# Designing a nanobody against a DUF3224 domain-containing protein

The target is a DUF3224 domain-containing protein from Micromonosporaceae.

Target sequence: MTERATGTFTTAFEPLTSDDETIGRMRVRKTISGDLTGSGVAEMMSVGTAVEGSAGYVAIDRITGTLGGRQGSFVLQHFGLMARGQGTLTVSVVPDSGTGELTGLTGFFDIVNENGVHTYTFDYELS

Starting nanobody, numbered sequentially along the chain: QVQLVESGGGLVQPGRSLRLSCAASGYSLNPVYMAWYRQAPGKQRELVASIFLRDDIEYADSVKGRFTISRDNGKNTVYLQMNSLKPEDTAVYYCNVISPNYWGQGTQVTVSS

Here is the predicted structure of the unmutated complex.
């Protein structure tokens, strides 16, 4: 049975150096509120292009906190593309990354950014 | 050589406005991240405002509602509109872009009554 968590989060970006200056590296720290409450730390790599609005990023994002009253940690994988201003984003739980009461967690995050507010919907299952 | 040049800083009275500009030259890629940071004497550098990709904007809590970040990709320029300035906003303001990753030299903003 799929359960749904909703809420918001804030981010703090920390630029990191890279030997290839065209590849952006950032650490992203999150404070998460709502049905999932806790913190996240992500490592991100990104590239821009010579075409306005075309870019890509990937990230590995470890979340620690409480989901629906269950305490533990898990890892999200981000895969984001933008093609001339049109974006797609897939954010998935890494298989078997759940710990504690979140062991067996699977699911997908949906993120909406509006006016500096990051809203998530997390559709998940515990097996 | 890639250069980021900040401008628009200065000495102003509390309650006034300034508009900072950061112009980039010497590269053809569109940065995925453009940001303003500031550093006051004896403090660590802190994020003021950022844009990730098209519309993922963050502001420090201390500047929300007073500062606005914007970008003009056609001119490789990022702006910071700073309204209702307070003495606490006194700092050197740096612009930063990522992919590619560069920092400007900074511009001084001093808010003094």
């Amino acid at each position: 049975m799929t359960e749904r968590a909703t809420g918001t989060f804030t981010t703090a970006f920390e630029p990191l150096t890279s030997d290839d200056e065209t590849i952006g590296r950032m650490r992203v720290r999150k404070t998460i509120s709502g049905d999932l409450t806790g913190s996240g730390v992500a490592e991100m790599m990104s590239v821009g292009t010579a075409v306005e609005g075309s870019a890509g990023y990937v990230a590995i994002d470890r979340i620690t906190g409480t989901l629906g009253g269950r305490q533990g940690s898990f890892v999200l994988q981000h895969f984001g593309l933008m093609a001339r201003g049109q974006g797609t984003l897939t954010v998935s739980v890494v298989p078997d990354s759940g710990t504690g009461e979140l062991t067996g967690l699977t699911g997908f995050f949906d993120i909406v950014n509006e006016n500096g507010v990051h809203t998530y919907t997390f559709d998940y299952e515990l097996s | 050589q890639v250069q980021l040049v900040e401008s628009g800083g200065g000495l102003v009275q509390p309650g006034r406005s300034l508009r900072l500009s950061c112009a980039a030259s010497g590269y053809s890629l569109n940065p995925v991240y453009m940001a303003w940071y500031r550093q006051a004497p004896g403090k660590q550098r802190e994020l003021v405002a950022s844009i990730f990709l098209r519309d993922d904007i963050e502001y420090a809590d201390s500047v929300k509602g007073r500062f606005t970040i914007s970008r003009d990709n056609g001119k490789n320029t990022v702006y910071l509109q700073m309204n209702s300035l307070k003495p606490e906003d006194t700092a050197v303001y740096y612009c930063n872009v990522i992919s590619p990753n560069y920092w400007g030299q900074g511009t001084q903003v001093t808010v003094s009554s």

Every structure and binding outcome here comes from computation, not from experiment.

## Candidate 1: I57V

Q: What happens when the binder's Ile57, in CDR2, is shortened to valine?

A: The modelled interaction holds steady, and the starting design remains the running best. Isoleucine only brushes target Gly116, and valine only brushes that residue and its neighbors, so the missing carbon probably contributes little.

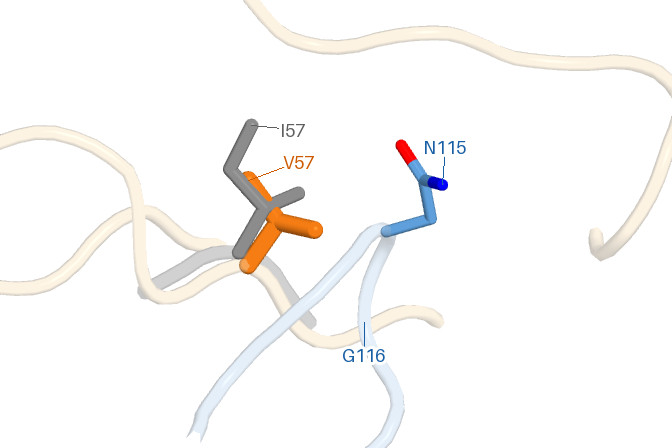
I57V near target Asn115 and Gly116, with the old side chain gray, the new one orange and target residues blue. Only one of the repeated predictions is pictured each time, with dashes for its possible hydrogen bonds; a bond that most other predictions lack is treated as absent in the text.

## Candidate 2: I57V, S99D, N101Q

Q: What if Val57 comes with aspartate at 99 and glutamine at 101, both in CDR3?

A: Predicted strength is about the same, so nothing is kept. Binder Ser99 hydrogen-bonds to the backbone of target Thr22, Ser46 and Gly48; aspartate retains only the Gly48 bond. Gln101 loses asparagine's bond to target Leu16, while Val57 packs against target Asn115.

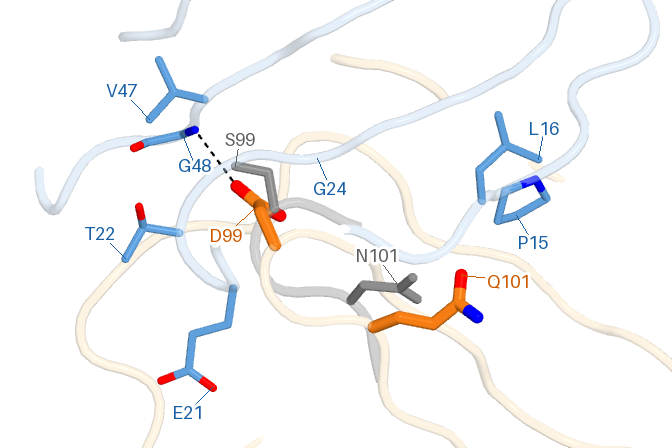
S99D and N101Q with target Leu16, Thr22 and Gly48.

## Candidate 3: Y102N

Q: How does asparagine compare with the binder's Tyr102, in CDR3?

A: There is no real change in the modelled interaction, and tyrosine stays. Its hydrogen bond to target Glu21 disappears, and the shorter asparagine finds no lasting partner. That bond seems dispensable here.

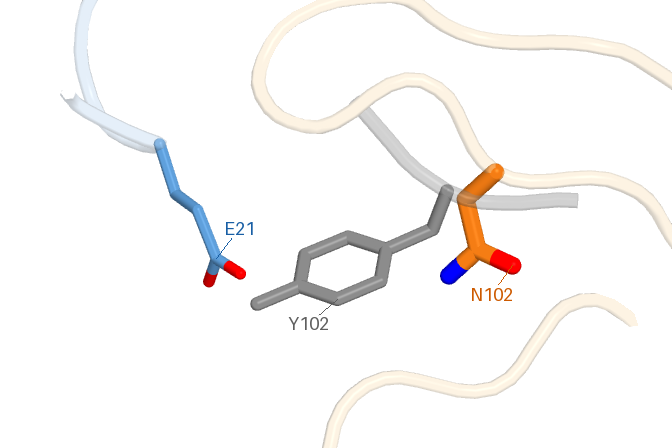
Y102N beside target Glu21.

## Candidate 4: R54L

Q: What does trading the binder's charged Arg54, in CDR2, for leucine do?

A: The modelled interaction gets stronger, making this the running best. Arginine merely grazes target Met82 and Gly85, whereas leucine packs against Gly53 and Met82. A nonpolar side chain plausibly suits the methionine better. Elsewhere, binder Val32 gains contact with target Val47, and binder Asp55 a backbone hydrogen bond with target Asn113.

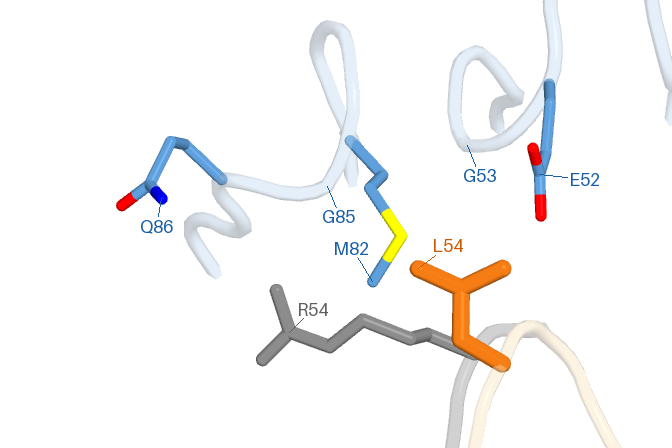
R54L with target Gly53, Met82 and Gly85.

## Candidate 5: I98N

Q: With Leu54 carried forward, what if the binder's CDR3 residue Ile98 becomes polar asparagine?

A: The modelled interaction stays level, and the substitution is set aside. Isoleucine lies against target Pro15, Gly24 and Met26; asparagine keeps only Met26. A new hydrogen bond from binder Asp56 to target Asn113 may help offset the loss.

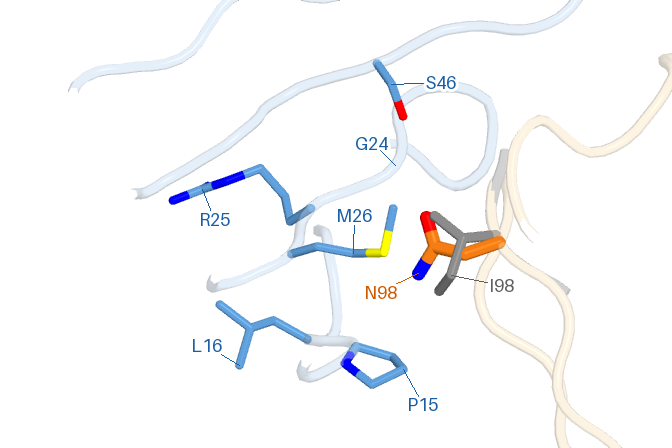
I98N with target Pro15, Gly24 and Met26.

## Candidate 6: P100L

Q: How does the binder fare with leucine for Pro100, in CDR3?

A: Its modelled interaction gets weaker, so proline stays. Proline skims target Glu21, and leucine only skims Pro15 and Leu16. Meanwhile, binder Ile98 loses its packing on target Pro15, Gly24 and Met26, suggesting that the larger residue displaces the loop.

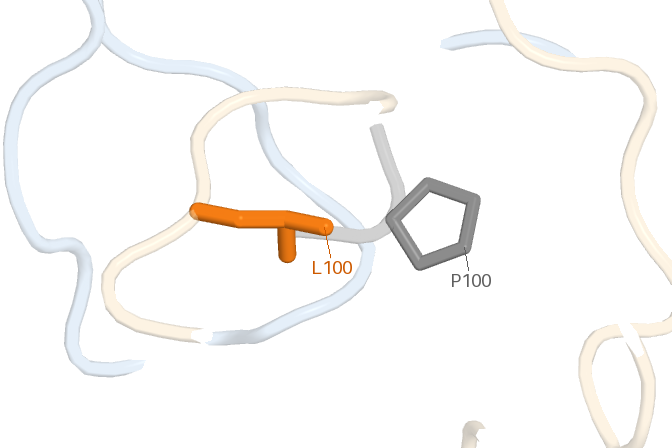
P100L, with the old binder laid onto the new pose and no target residue close enough to draw.

## Candidate 7: L29F, Y33V, L53M

Q: What follows from changing the hydrophobic residues at CDR1 positions 29 and 33 and CDR2 position 53 together?

A: A far weaker modelled interaction follows, and all are dropped. Phe29 loses leucine's snug contact with target Thr22, Thr49 and Ala50. Val33 keeps target Met26 but not Phe13, and Met53 trades target Tyr57 for Ala55. The blame cannot be pinned on any one substitution.

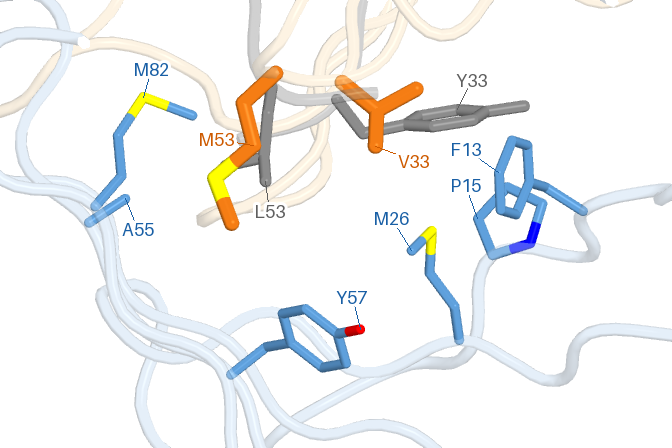
L53M and Y33V with target Phe13, Met26, Ala55, Tyr57 and Met82.

## Candidate 8: S99R

Q: What if the binder's small Ser99 becomes a long, charged arginine?

A: The modelled interaction weakens, and serine is retained. In the running best, serine hydrogen-bonds to target Gly24 and Ser46 and touches Val47. Arginine instead lies along target Glu21 to Gly24, while binder Asn101 loses its backbone bond with Glu21. Accommodating the long side chain may pull the loop out of place.

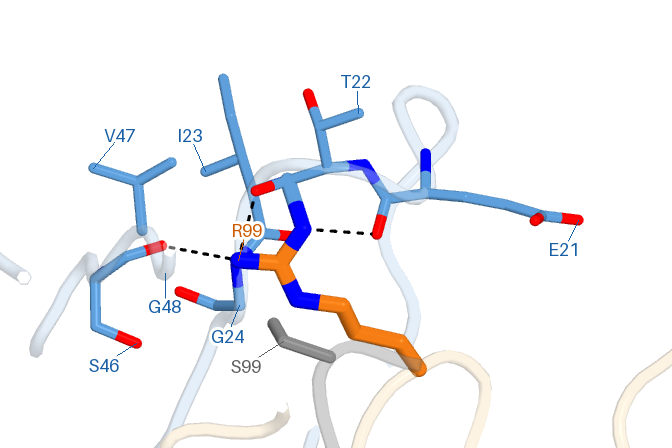
S99R with target Glu21 to Gly24 and Ser46, the old binder laid onto the new pose.

## Candidate 9: F52Y

Q: What difference does a hydroxyl make on the binder's Phe52, in CDR2?

A: It makes the modelled interaction weaker, so Phe52 stays. Phenylalanine nestles among target Phe13, Met26, Met44 and Tyr57. Tyrosine loses the Tyr57 contact, as does binder Leu53. A polar hydroxyl probably fits poorly in this largely hydrophobic patch.

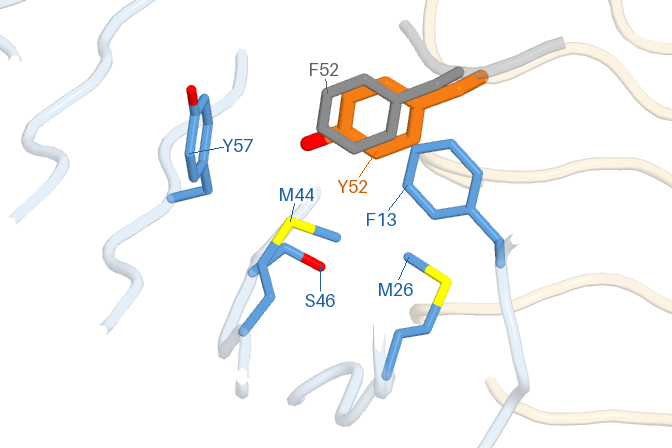
F52Y with target Phe13, Met26, Met44 and Tyr57.

## Candidate 10: N30S, D56N, N101D

Q: What comes of a polar swap in each CDR?

A: Predicted strength falls, and the running best stands. Ser30 keeps the backbone pairing with target Thr49 but loses asparagine's additional bonds to Thr49 and Ala50. Asn56 leaves target Asn113 and His118 for Phe13, and Asp101 gives up the bonds to target Glu21 and Ile23. Any of these could contribute.

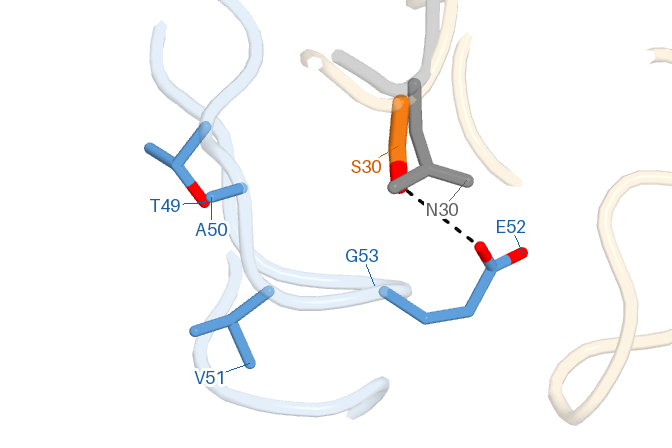
N30S beside target Thr49, Ala50 and Glu52.

## Candidate 11: Y33W

Q: How does tryptophan compare with the binder's Tyr33, in CDR1?

A: The modelled interaction is weaker, and the candidate is passed over. Both rings rest on target Phe13 and Met26, though binder Tyr102 loses contact with target Glu21. These contacts explain little; the larger ring may crowd the site.

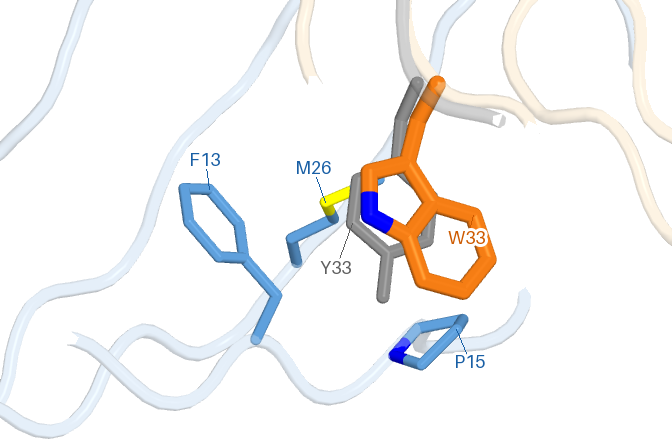
Y33W with target Phe13, Pro15 and Met26.

## Candidate 12: V32D, F52I, P100I

Q: What happens with aspartate at CDR1 position 32 and isoleucines at 52 and 100?

A: The modelled interaction gets far weaker, and nothing carries forward. No reliable bound arrangement emerges, so new contacts cannot be read. The candidate puts a charge where binder Val32 met target Ser46 and Val47, and removes the Phe52 ring from its hydrophobic patch. Both are plausible causes, as is Ile100.

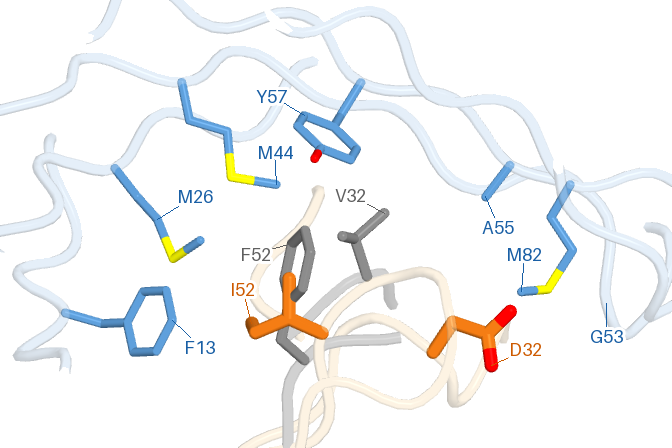
F52I and V32D with target Phe13, Met26, Met44 and Tyr57.

## Candidate 13: N101D

Q: What does aspartate at binder position 101 do on its own?

A: It weakens the modelled interaction, so Asn101 remains. The backbone pairing with target Glu21 survives, but the bond to the Ile23 backbone goes. Aspartate lacks asparagine's side-chain hydrogen-bond donor and brings negative charge near an acidic target loop, which may matter in this pose.

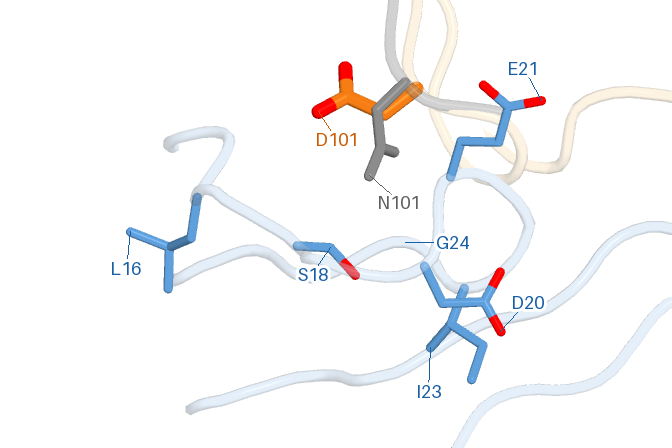
N101D with target Asp20, Glu21 and Ile23.

## Candidate 14: S28P, D55A, N101S

Q: What about proline at 28 in CDR1, alanine at 55 in CDR2 and serine at 101?

A: Again the modelled interaction gets weaker, leaving the running best in place. Pro28 loses serine's faint contact with target Thr49 and Ala50. Ala55 lacks the backbone bond to target Asn113, and Ser101 no longer bonds to target Glu21 or Ile23. Their separate effects are unresolved.

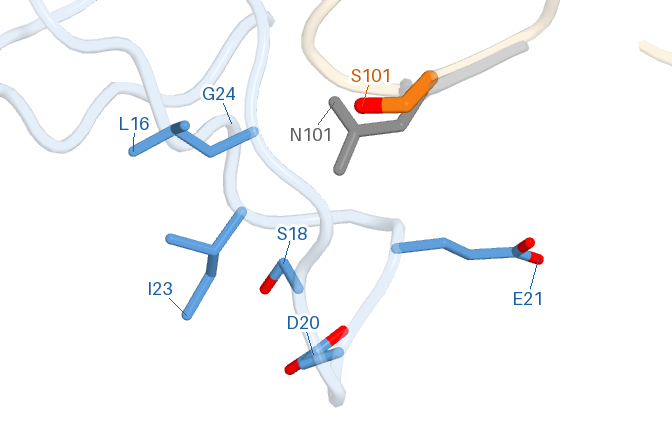
N101S with target Glu21 and Ile23.

## Candidate 15: L29G, S99T, N101D

Q: How does Asp101 fare alongside glycine at 29 and threonine at 99?

A: The modelled interaction is essentially unchanged, and the candidate is not adopted. Gly29 sheds leucine's packing, and neither Thr99 nor Asp101 holds a steady contact. Binder Ile57 and Tyr59 now meet target Gly116, and binder Glu58 meets target Thr10. A shifted pose may compensate, so Asp101's cost seems to depend on context.

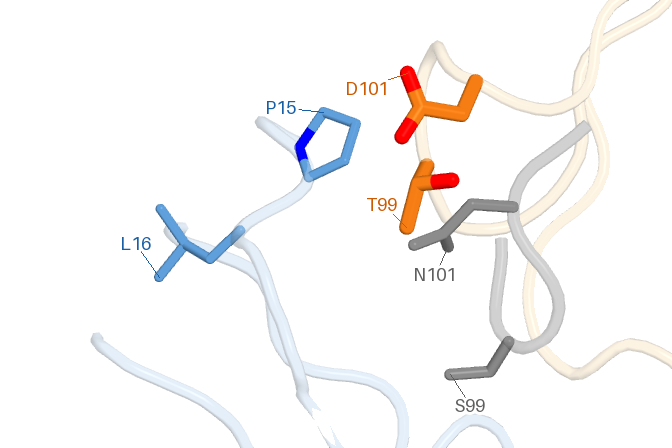
S99T and N101D with target Pro15 and Leu16, the old binder laid onto the new pose.

## Candidate 16: Y33V, I98N, P100A

Q: What if Val33 and Asn98 return together, with alanine at 100?

A: The modelled interaction gets far stronger, and this becomes the running best. Val33 keeps tyrosine's contacts with target Phe13 and Met26. Asn98 exchanges isoleucine's packing for a backbone pairing with target Arg25. Where proline hardly met the target, Ala100 packs on Pro15 and Leu16 and pairs with the Leu16 backbone.

Alanine has the backbone NH that proline lacks, which may let CDR3 settle differently. Still, Asn98 alone was neutral and Val33 appeared in a much weaker candidate, so the credit belongs to the combination.

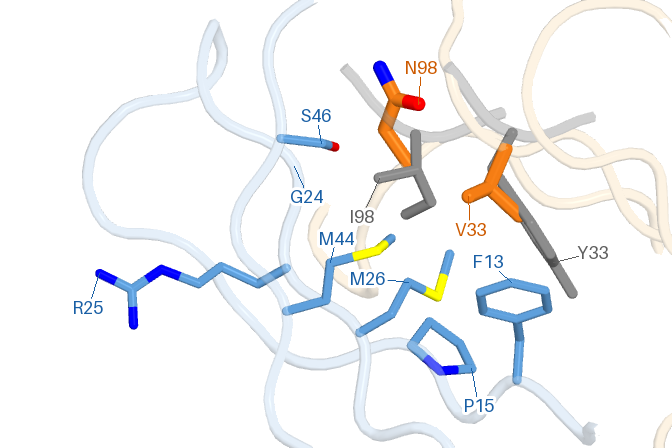
I98N and Y33V with target Phe13, Arg25 and Met26.

## Candidate 17: N30F, L54I, D56T

Q: Building on that design, what do phenylalanine at 30, isoleucine at 54 and threonine at 56 bring?

A: They bring a far weaker modelled interaction and are discarded. Phe30 touches target Glu52 but forfeits asparagine's bonds to Thr49 and Ala50. Ile54 keeps target Met82 but loses Gly53, and Thr56 moves its hydrogen bond from target His118 to Asn113. Losing Asn30's bonds is a plausible cause, though not an isolated one.

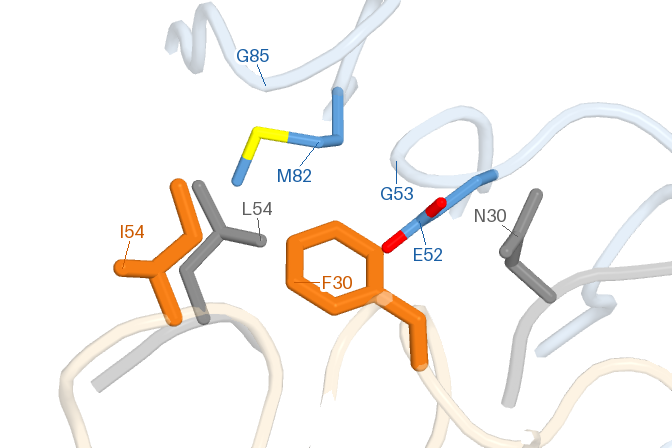
N30F and L54I with target Glu52, Gly53 and Met82, the old binder laid onto the new pose.

## Candidate 18: N98H

Q: What if the binder's Asn98 becomes histidine?

A: The modelled interaction weakens, so asparagine stays. Histidine preserves the pairing with target Arg25 and adds packing and hydrogen bonds along Glu21 to Gly24. These gains do not explain the result: more contacts need not mean stronger predicted binding.

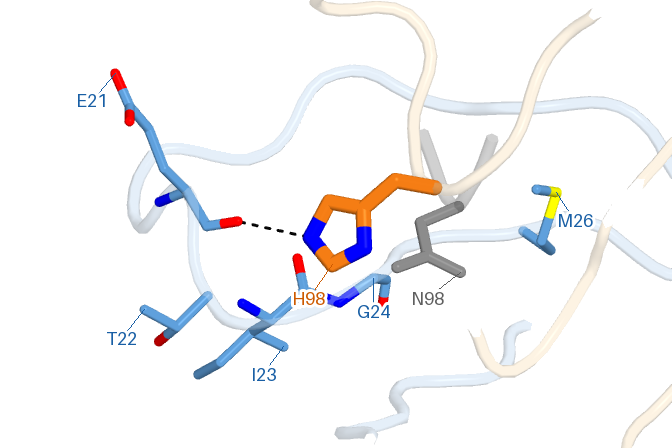
N98H with target Glu21 to Gly24.

## Candidate 19: V33W

Q: How does tryptophan fare at binder position 33 when it replaces valine?

A: The modelled interaction gets far weaker, and Val33 is kept. Both residues touch target Phe13 and Met26, so the contacts offer no explanation. Tryptophan also fared worse than tyrosine, which suggests it is too bulky here.

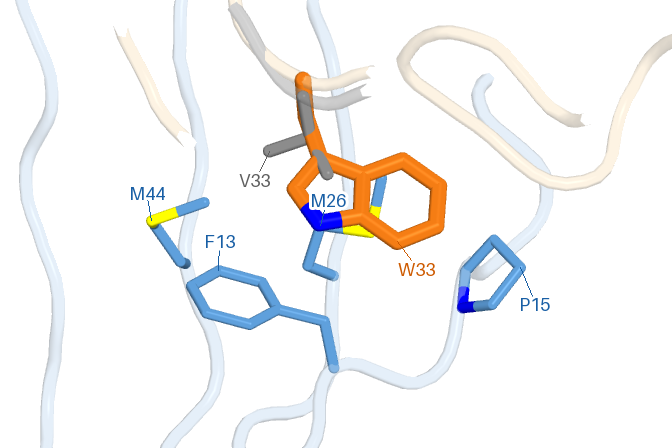
V33W with target Phe13, Met26 and Met44.

## What this target wants from a binder

The best design overall is candidate 16, which carries Y33V, R54L, I98N and P100A and is predicted to bind far more strongly than the start.

Final sequence: QVQLVESGGGLVQPGRSLRLSCAASGYSLNPVVMAWYRQAPGKQRELVASIFLLDDIEYADSVKGRFTISRDNGKNTVYLQMNSLKPEDTAVYYCNVNSANYWGQGTQVTVSS

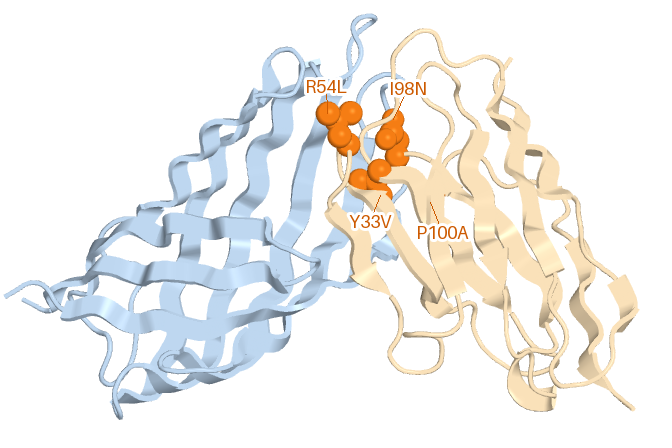
The final complex, with the target pale blue, the binder pale orange and side chains that differ from the start as orange spheres.

The predictions favor a hydrophobic center, with binder Phe52 against target Phe13, Met44 and Tyr57, Val33 against Phe13 and Met26, and leucines at 53 and 54 against Met82. In CDR3 they favor compact residues: Asn98 and Ala100, introduced together with Val33, pair with the backbone of target Arg25 and Leu16.

Polar binder residues complete the modelled interface. Asn30 bonds to target Thr49 and Ala50, Asp56 and Glu58 to His118, and Asn101 to Ser18, although only Asn101 was changed in isolation. Positions 57 and 102 tolerated the smaller residues tried.

The predictions disfavor tryptophan at 33, tyrosine at 52, histidine at 98, arginine at 99, leucine at 100 and, as a lone substitution, aspartate at 101. Overall, they favor close hydrophobic packing and backbone hydrogen bonds over added bulk.